The target was the C-type lectin domain of human NKG2-D type II integral membrane protein.

Target sequence: PCPKNWICYKNNCYQFFDESKNWYESQASCMSQNASLLKVYSKEDQDLLKLVKSYHWMGLVHIPTNGSWQWEDGSILSPNLLTIIEMQKGDCALYASSFKGYIENCSTPNTYICMQ

Starting binder: MKEEVKKFKKEAREVVKNAKSEEEKARKGRELIKKYLGKALEEVFENLYASAVVVLSQLSEEELEEIASMSPEELKEELEAEIEYAKKRLKRLQ

Modelled complex:
Amino acid sequence: PCPKNWICYKNNCYQFFDESKNWYESQASCMSQNASLLKVYSKEDQDLLKLVKSYHWMGLVHIPTNGSWQWEDGSILSPNLLTIIEMQKGDCALYASSFKGYIENCSTPNTYICMQ
Amino acid sequence: MKEEVKKFKKEAREVVKNAKSEEEKARKGRELIKKYLGKALEEVFENLYASAVVVLSQLSEEELEEIASMSPEELKEELEAEIEYAKKRLKRLQ
Repeated sequence: PCPKNWICYKNNCYQFFDESKNWYESQASCMSQNASLLKVYSKEDQDLLKLVKSYHWMGLVHIPTNGSWQWEDGSILSPNLLTIIEMQKGDCALYASSFKGYIENCSTPNTYICMQ
Repeated sequence: MKEEVKKFKKEAREVVKNAKSEEEKARKGRELIKKYLGKALEEVFENLYASAVVVLSQLSEEELEEIASMSPEELKEELEAEIEYAKKRLKRLQ
């Protein structure tokens, strides 16, 4: 069962927050609600994400020491799961429609998606 | 259409890599979008061509084939996030 007013979809709970926060503030907001920033793990199980029409912080960060992108739980971004678009340098990523990620400066304020 | 998308990606990659200014990137990007992807995409990205060529060059061949066949109305809905991001980037550069 999901928190009140959260979206329940295929064994996950999602909430979209309209307040703009930087990545770290967004992460803390999700944690305060016993959640984390969005993790994308399956196009099949998370096909609702195709309906997203803007861009929002997700829980994907660049690990400088090995050059990989990792989710908050430490798992590595799976190949071909997201199209990662670089328009500027940054160590955080925004989720956008159709399973795209935009590399972005972690200090930039944006709306965000929490997930349980 | 498959061949046009492949040529677009190859040539767009060169434009993104080699352009010496945002103005050059926009001009060459517009030319490539018009030449290989069609008028609808050129219309949707009006005045955003530098960002457009960067974004479009990084999409999969399958996605590019799909969006190249869409009407302007379909594209505005499909690429809403991309257009929003491009507008924000342009405003930041001004």

All structures here were modelled, and the effects on binding were computed from them rather than measured.

## Variant 1

The first changes were E to Q at position 80 and K to R at position 88. The binder's E80 had only grazed target K53, while K88 hydrogen-bonded to target Y55. The pair was predicted to strengthen binding, and this became the parent sequence.

Q80 rested against target K53. R88 kept the bond to target Y55, packed against it, and added a salt bridge to E104 and hydrogen bonds to N110 and the P109 backbone. Arginine's broad, donor-rich tip may have helped, but neither change could be credited alone.

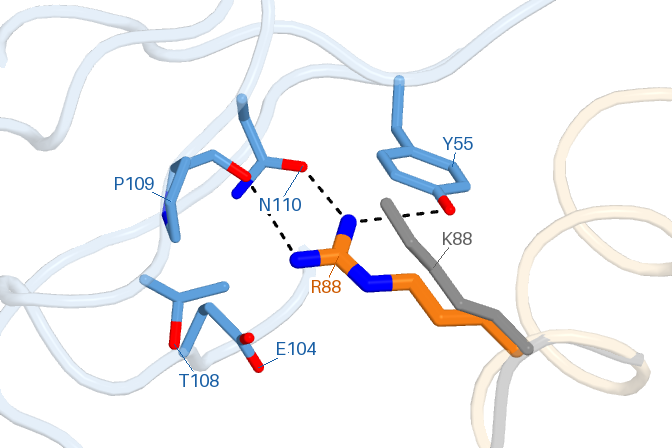
K to R at position 88 near target Y55, E104 and N110, with the old side chain gray, the new one orange and target residues blue. In every panel, a dashed line is a polar contact in that particular model; the text follows the consensus of the predictions, so the two can differ.

## Variant 2

Changing E to Y at position 63 replaced the salt-bridge partner of target K100. Predicted affinity was probably lower, so the parent sequence stayed. The tyrosine only brushed target S98 and K100, suggesting that a neutral ring was a poor substitute for a charge pair here.

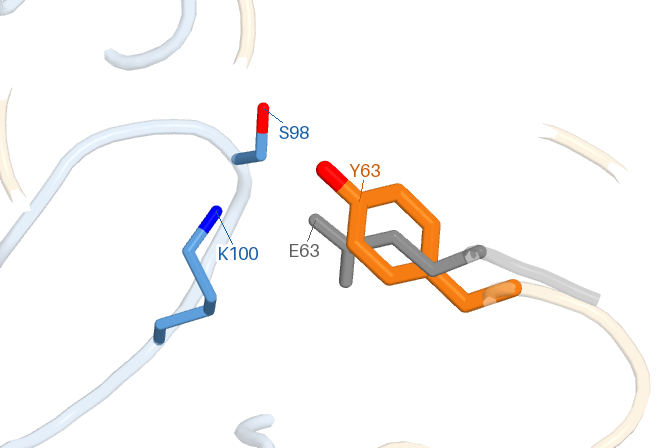
E to Y at position 63, beside target S98 and K100.

## Variant 3

Next came E to Y at position 78, where the glutamate had hydrogen-bonded to target S98. This variant was predicted to bind better and was carried forward.

Y78 packed against target S98, and binder E77 gained a salt bridge to target K53, although R88 lost its bridge to target E104. The ring's broader contact may have been worth more than a hydrogen bond competing with water.

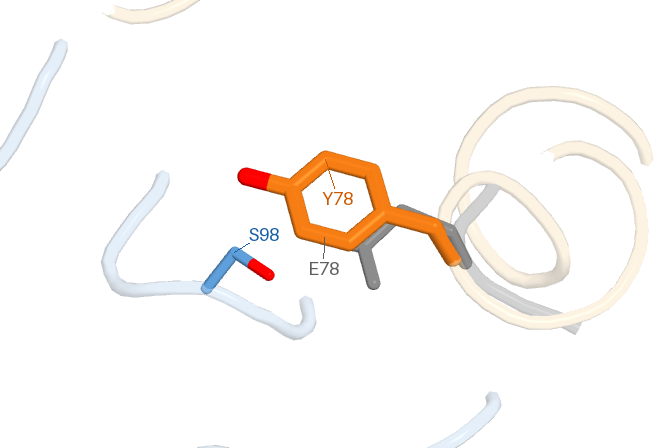
E to Y at position 78, beside target S98.

## Variant 4

This variant combined E to N at position 63 with R to Y at position 89. E63 had paired with target K100, and R89 had lain against target M87. The combination was predicted to weaken binding and was dropped.

N63 made no lasting contact, whereas Y89 still touched target M87. Losing the charge pair was a plausible cause, consistent with variant 2, though the tyrosine could have contributed.

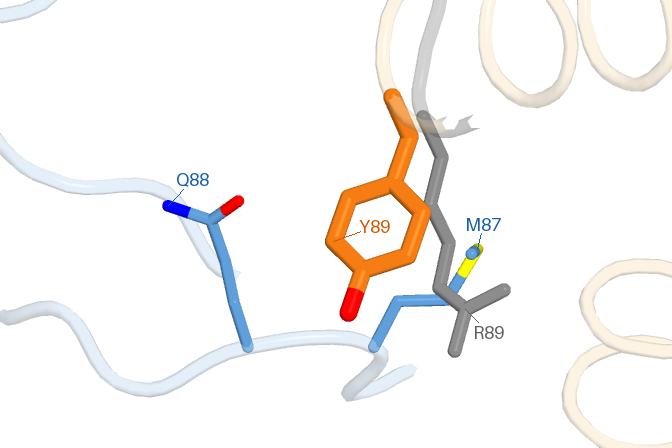
R to Y at position 89, near target M87 and Q88.

## Variant 5

The changes were E to G at position 46, a loop site without steady target contact, and E to D at position 82. E82 had packed against target K100 and Y102, forming a salt bridge and a hydrogen bond, respectively. Predicted affinity was higher, and both changes entered the parent sequence.

D82 kept those interactions, and binder A81 now reached target A96. The shorter acid may have let the helix sit closer, though an effect of the glycine could not be excluded.

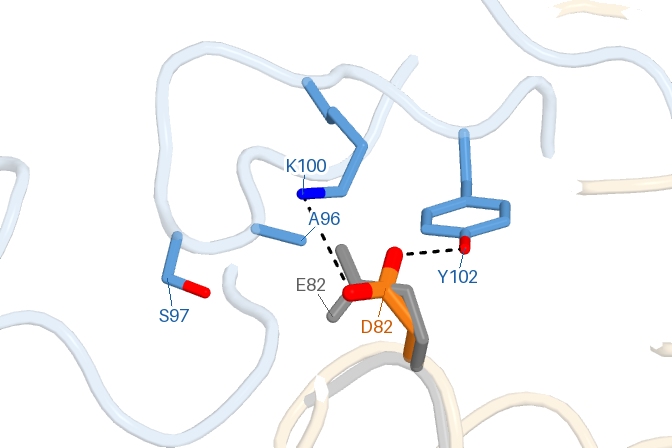
E to D at position 82, with target A96, K100 and Y102.

## Variant 6

R to K at position 88 restored the original lysine. The arginine had packed against target Y55 and hydrogen-bonded to N110 and the P109 backbone. Predicted affinity was about the same, and R88 was retained.

Lysine still contacted target Y55 and N110. Either long, basic side chain apparently served, so arginine's extra backbone bond seemed to matter little.

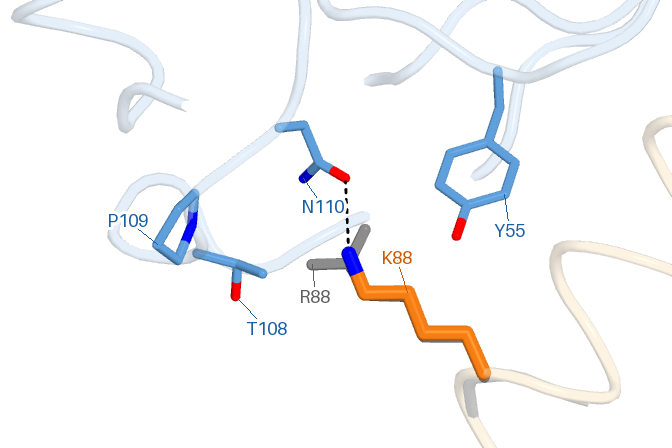
R to K at position 88, near target Y55, P109 and N110.

## Variant 7

N to E at position 47 came with Q to E at position 80. The loop residue N47 had no stable target contact, while Q80 leaned on target K53. The variant was predicted to bind about equally well and was not adopted.

E80 still packed against target K53, but binder E77 lost its salt bridge to that lysine. Another acid near a positive charge thus brought no evident benefit in this pairing.

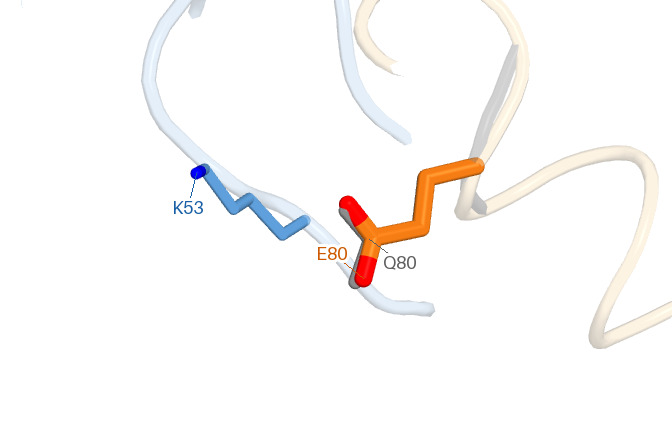
Q to E at position 80, beside target K53.

## Variant 8

Here A to E at position 81 joined R to Y at position 89. A81 had nestled against target S54 and A96, and R89 had hydrogen-bonded to target Q88 and the M87 backbone. By the model, this variant was far less likely to bind, and it was discarded.

E81 hydrogen-bonded to target S97 and the S54 backbone but lost A96, while Y89 touched target Q88 without bonding to it. Binder E63 and E77 lost their salt bridges, and Y78 its packing. A larger, charged residue at 81 may have displaced the helix, though its effect was not isolated.

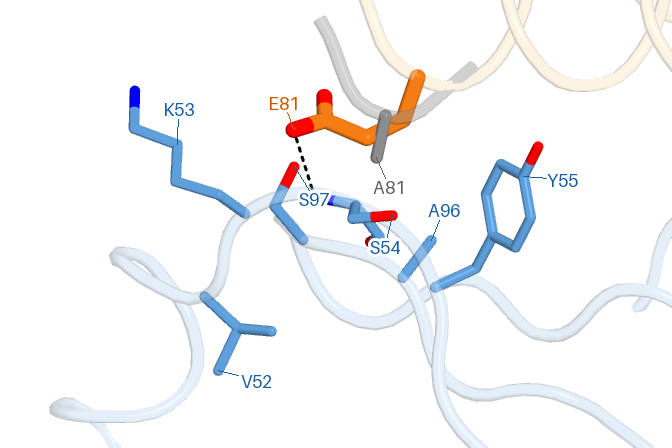
A to E at position 81, among target S54, A96 and S97.

## Variant 9

The sole change was D to E at position 82, lengthening the acid that engaged target K100 and Y102. It was predicted to weaken binding greatly, so D82 stayed.

The salt bridge and hydrogen bond survived, but binder Y78, A81 and E84 lost their packing against target S98, A96 and Y55, respectively. One extra methylene seemed to unseat the neighbouring residues. This also pointed to aspartate as the useful change in variant 5.

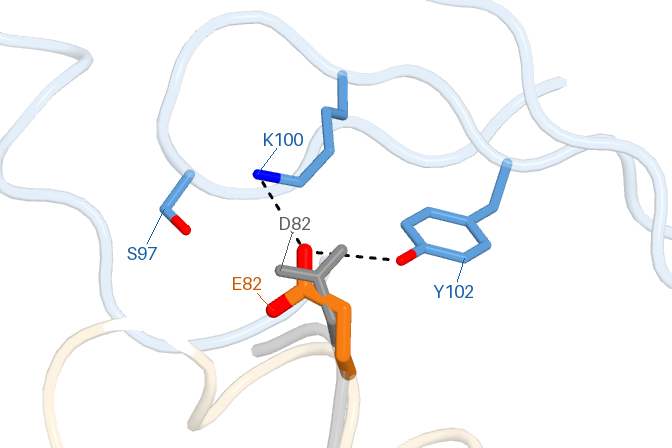
D to E at position 82, near target S97, K100 and Y102.

## Variant 10

This variant carried A to R at position 50 and A to M at position 81. A50 had no persistent target contact, while A81 touched target S54 and A96. Predicted affinity was much lower, and neither change was kept.

R50 found no steady partner. M81 spread over target K53, S54, Y55, A96 and Y102, yet the binder's E63 and E77 salt bridges and Y78 packing disappeared, as in variant 8. Bulk at 81 probably bought local contact at the expense of the overall fit.

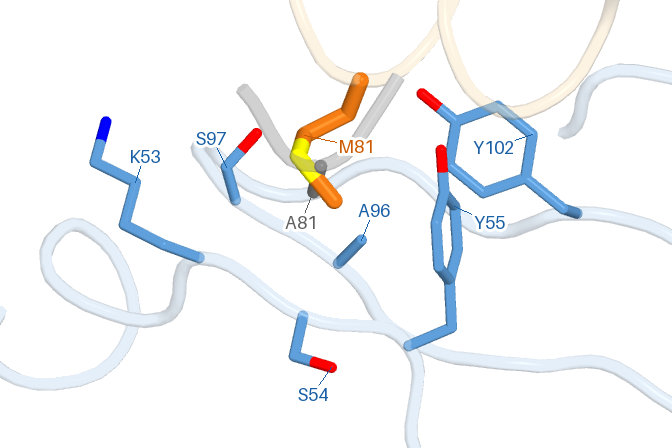
A to M at position 81, among target K53, S54, Y55, A96 and Y102.

## Variant 11

A to M at position 81 was then paired with D to E at position 82. The alanine had contacted target S54 and A96, and the aspartate target K100 and Y102. The pair was predicted to destabilize the complex severely and was set aside.

M81 lay along target K53, S54 and Y55, and E82 kept the polar bonds, but binder E77, Y78 and Q80 lost contacts. Glutamate alone had already been costly, so methionine's share was unclear, but it offered no rescue.

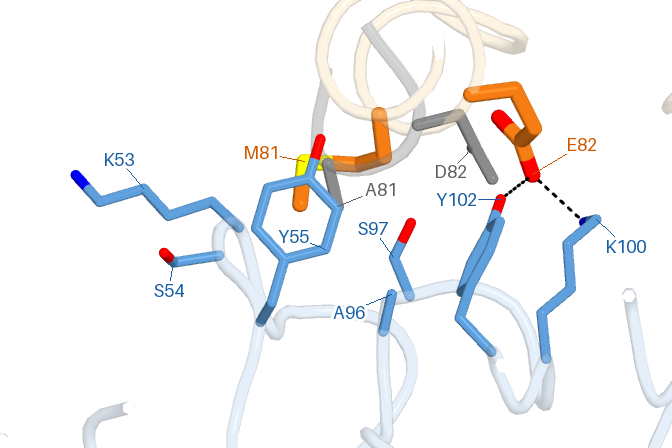
A to M at position 81 and D to E at position 82, near target S54, Y55, K100 and Y102.

## Variant 12

E to D at position 84 shortened a residue that hydrogen-bonded to target S54 and packed against Y55. Predicted affinity was essentially unchanged, and the parent sequence stood.

D84 only skimmed target K53 and Y55, while binder Y85 gained a hydrogen bond to target Q88. Either that compensated, or the glutamate's contacts had contributed little.

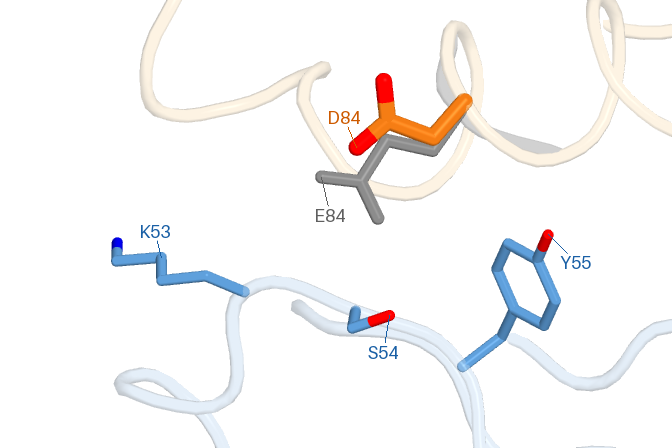
E to D at position 84, beside target K53, S54 and Y55.

## Variant 13

The changes were E to W at position 84 and Y to M at position 85. E84 had touched target S54 and Y55, while Y85 sat among target Y55, M87, L94 and Y102 and hydrogen-bonded to E104. The variant was predicted to bind far worse and was dropped.

The model could not place it reliably, so no new contacts could be assigned. Added bulk at 84, loss of the ring at 85, or both could have been responsible.

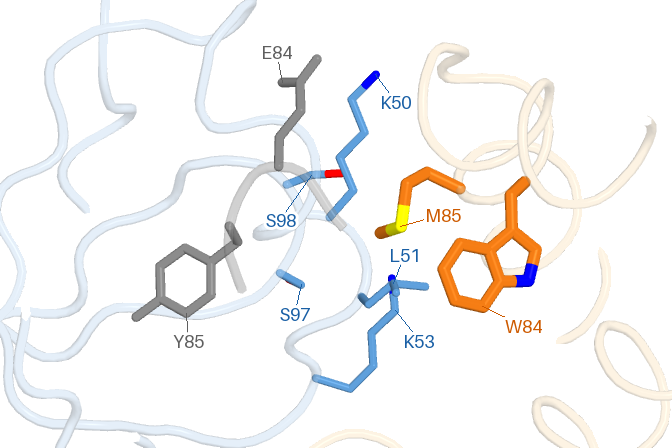
E to W at position 84 and Y to M at position 85, with the old binder overlaid on the new pose near target K50, L51, K53, S97 and S98.

## Variant 14

S to K at position 51 replaced a serine in glancing contact with target M87. Predicted affinity was lower, so the serine remained. K51 packed against target M87, and new hydrogen bonds appeared elsewhere, so the contacts did not explain the result.

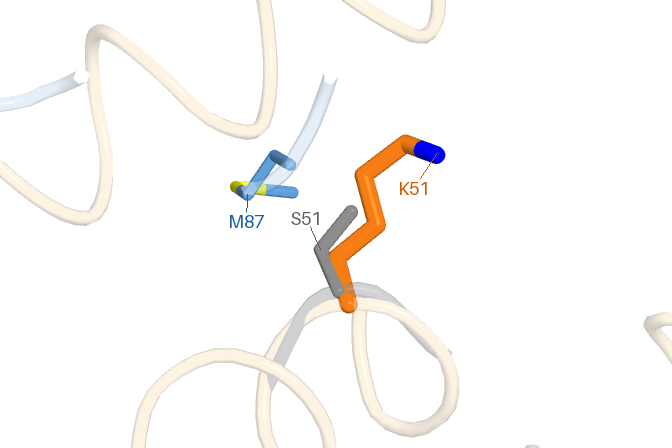
S to K at position 51, beside target M87.

## Variant 15

Y to N at position 85 accompanied R to L at position 89. Y85 had contacted target Y55, M87, L94, Y102 and E104, and R89 had bonded to target M87 and Q88. The pair was predicted to weaken binding sharply and was not kept.

N85 retained only target Y55 and Y102, while L89 touched target M87 without hydrogen bonds. Binder R88 also lost its hydrogen bonds. Poorer coverage of the hydrophobic patch and the missing polar links may both have mattered.

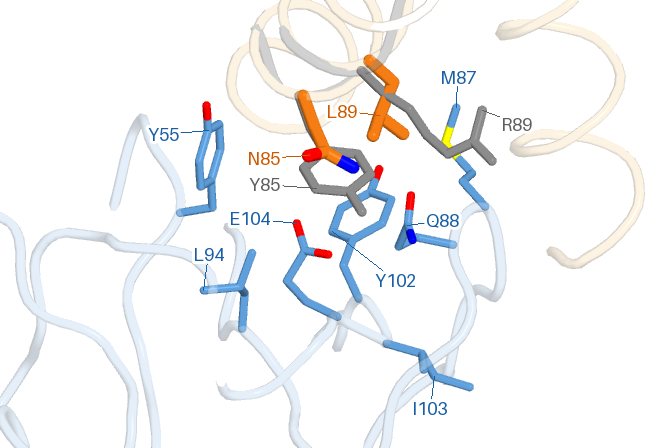
Y to N at position 85 and R to L at position 89, near target Y55, M87, Q88, L94, Y102 and E104.

## Variant 16

E to Y at position 84 put a ring where glutamate had met target S54 and Y55. By the model, this variant was much less likely to bind, and E84 stayed.

No dependable binding arrangement emerged. Since aspartate had been tolerated, the likelier problem was aromatic bulk or loss of negative charge, rather than loss of glutamate's particular contacts.

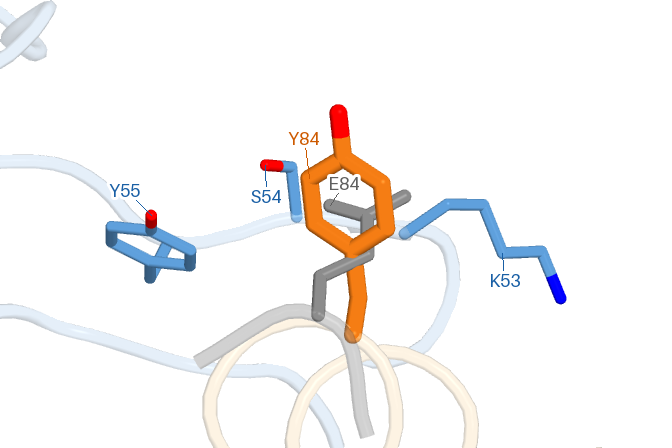
E to Y at position 84, with target K53, S54 and Y55.

## Variant 17

This variant combined D to Y at position 82 with R to T at position 88. D82 had engaged target K100 and Y102, and R88 target Y55, P109 and N110. Predicted affinity fell steeply, and the parent sequence was retained.

Y82 packed against target M87 and Y102 but offered no charge for K100. T88 hydrogen-bonded to target Y55 without reaching P109 or N110. The lost salt bridge, extra bulk at 82 and shorter reach at 88 were all plausible causes.

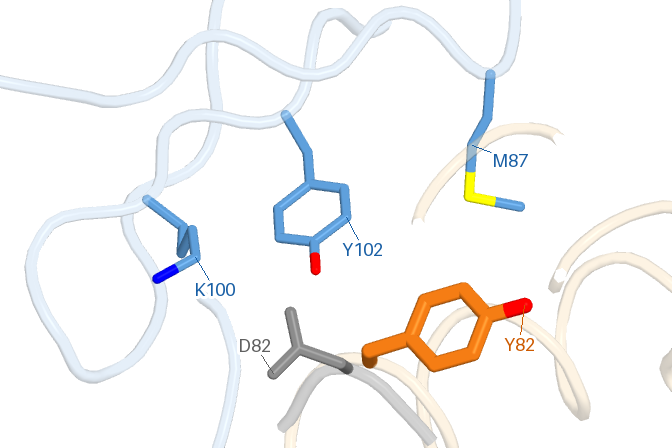
D to Y at position 82, near target M87, K100 and Y102.

## Variant 18

A to D at position 81 came with D to Q at position 82, altering the residues that faced target S54 and A96, and K100 and Y102, respectively. The variant was predicted to bind much worse and was discarded.

Its placement was too uncertain to read contacts from. The changes may have crowded a charge into the alanine's snug site while depriving target K100 of a short acidic partner.

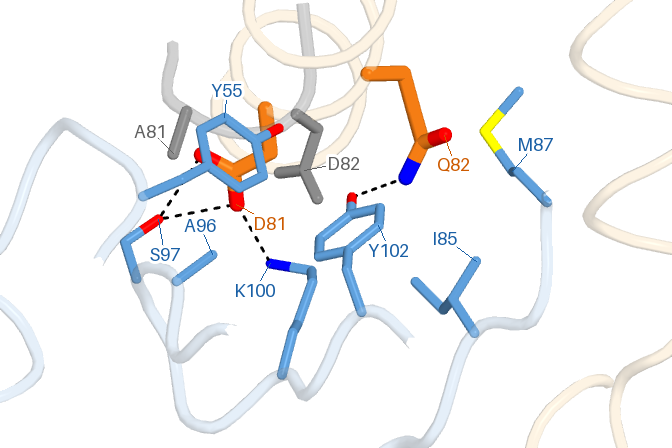
A to D at position 81 and D to Q at position 82, with target Y55, A96, K100 and Y102.

## The resulting design

Variant 5 was the best overall and was predicted to bind far better than the starting binder, with a confidently modelled interface. It carried E to G at position 46, E to Y at position 78, E to Q at position 80, E to D at position 82 and K to R at position 88.

Final sequence: MKEEVKKFKKEAREVVKNAKSEEEKARKGRELIKKYLGKALEEVFGNLYASAVVVLSQLSEEELEEIASMSPEELKEYLQADIEYAKRRLKRLQ

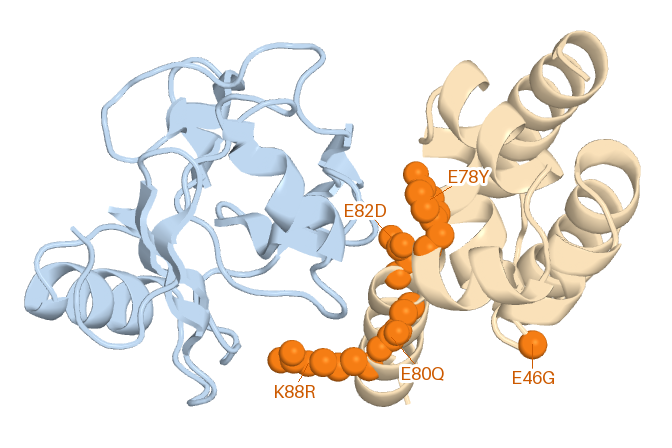
The final complex, with the target pale blue, the binder pale orange and side chains that differ from the start as orange spheres.

The predictions favored a closely seated helix running through binder positions 77 to 92. The clearest preferences were a short acid at 82, facing target K100 and Y102, and tyrosine at 78 against target S98. Evidence from paired changes also supported a small residue at 81, tyrosine at 85 over target Y55, M87, L94 and Y102, and arginine at 89 beside target M87 and Q88. Position 88 accepted either lysine or arginine, and 84 either acid. Outside that helix, binder V55 and Q58 rested against target I85 but were never varied, and an acid at 63 was probably worth keeping for target K100.

The predictions argued against enlarging 81 or 82, an aromatic residue at 84, lysine at 51, and giving up the ring at 85. Extra contacts at one position were a poor guide when its neighbours lost theirs.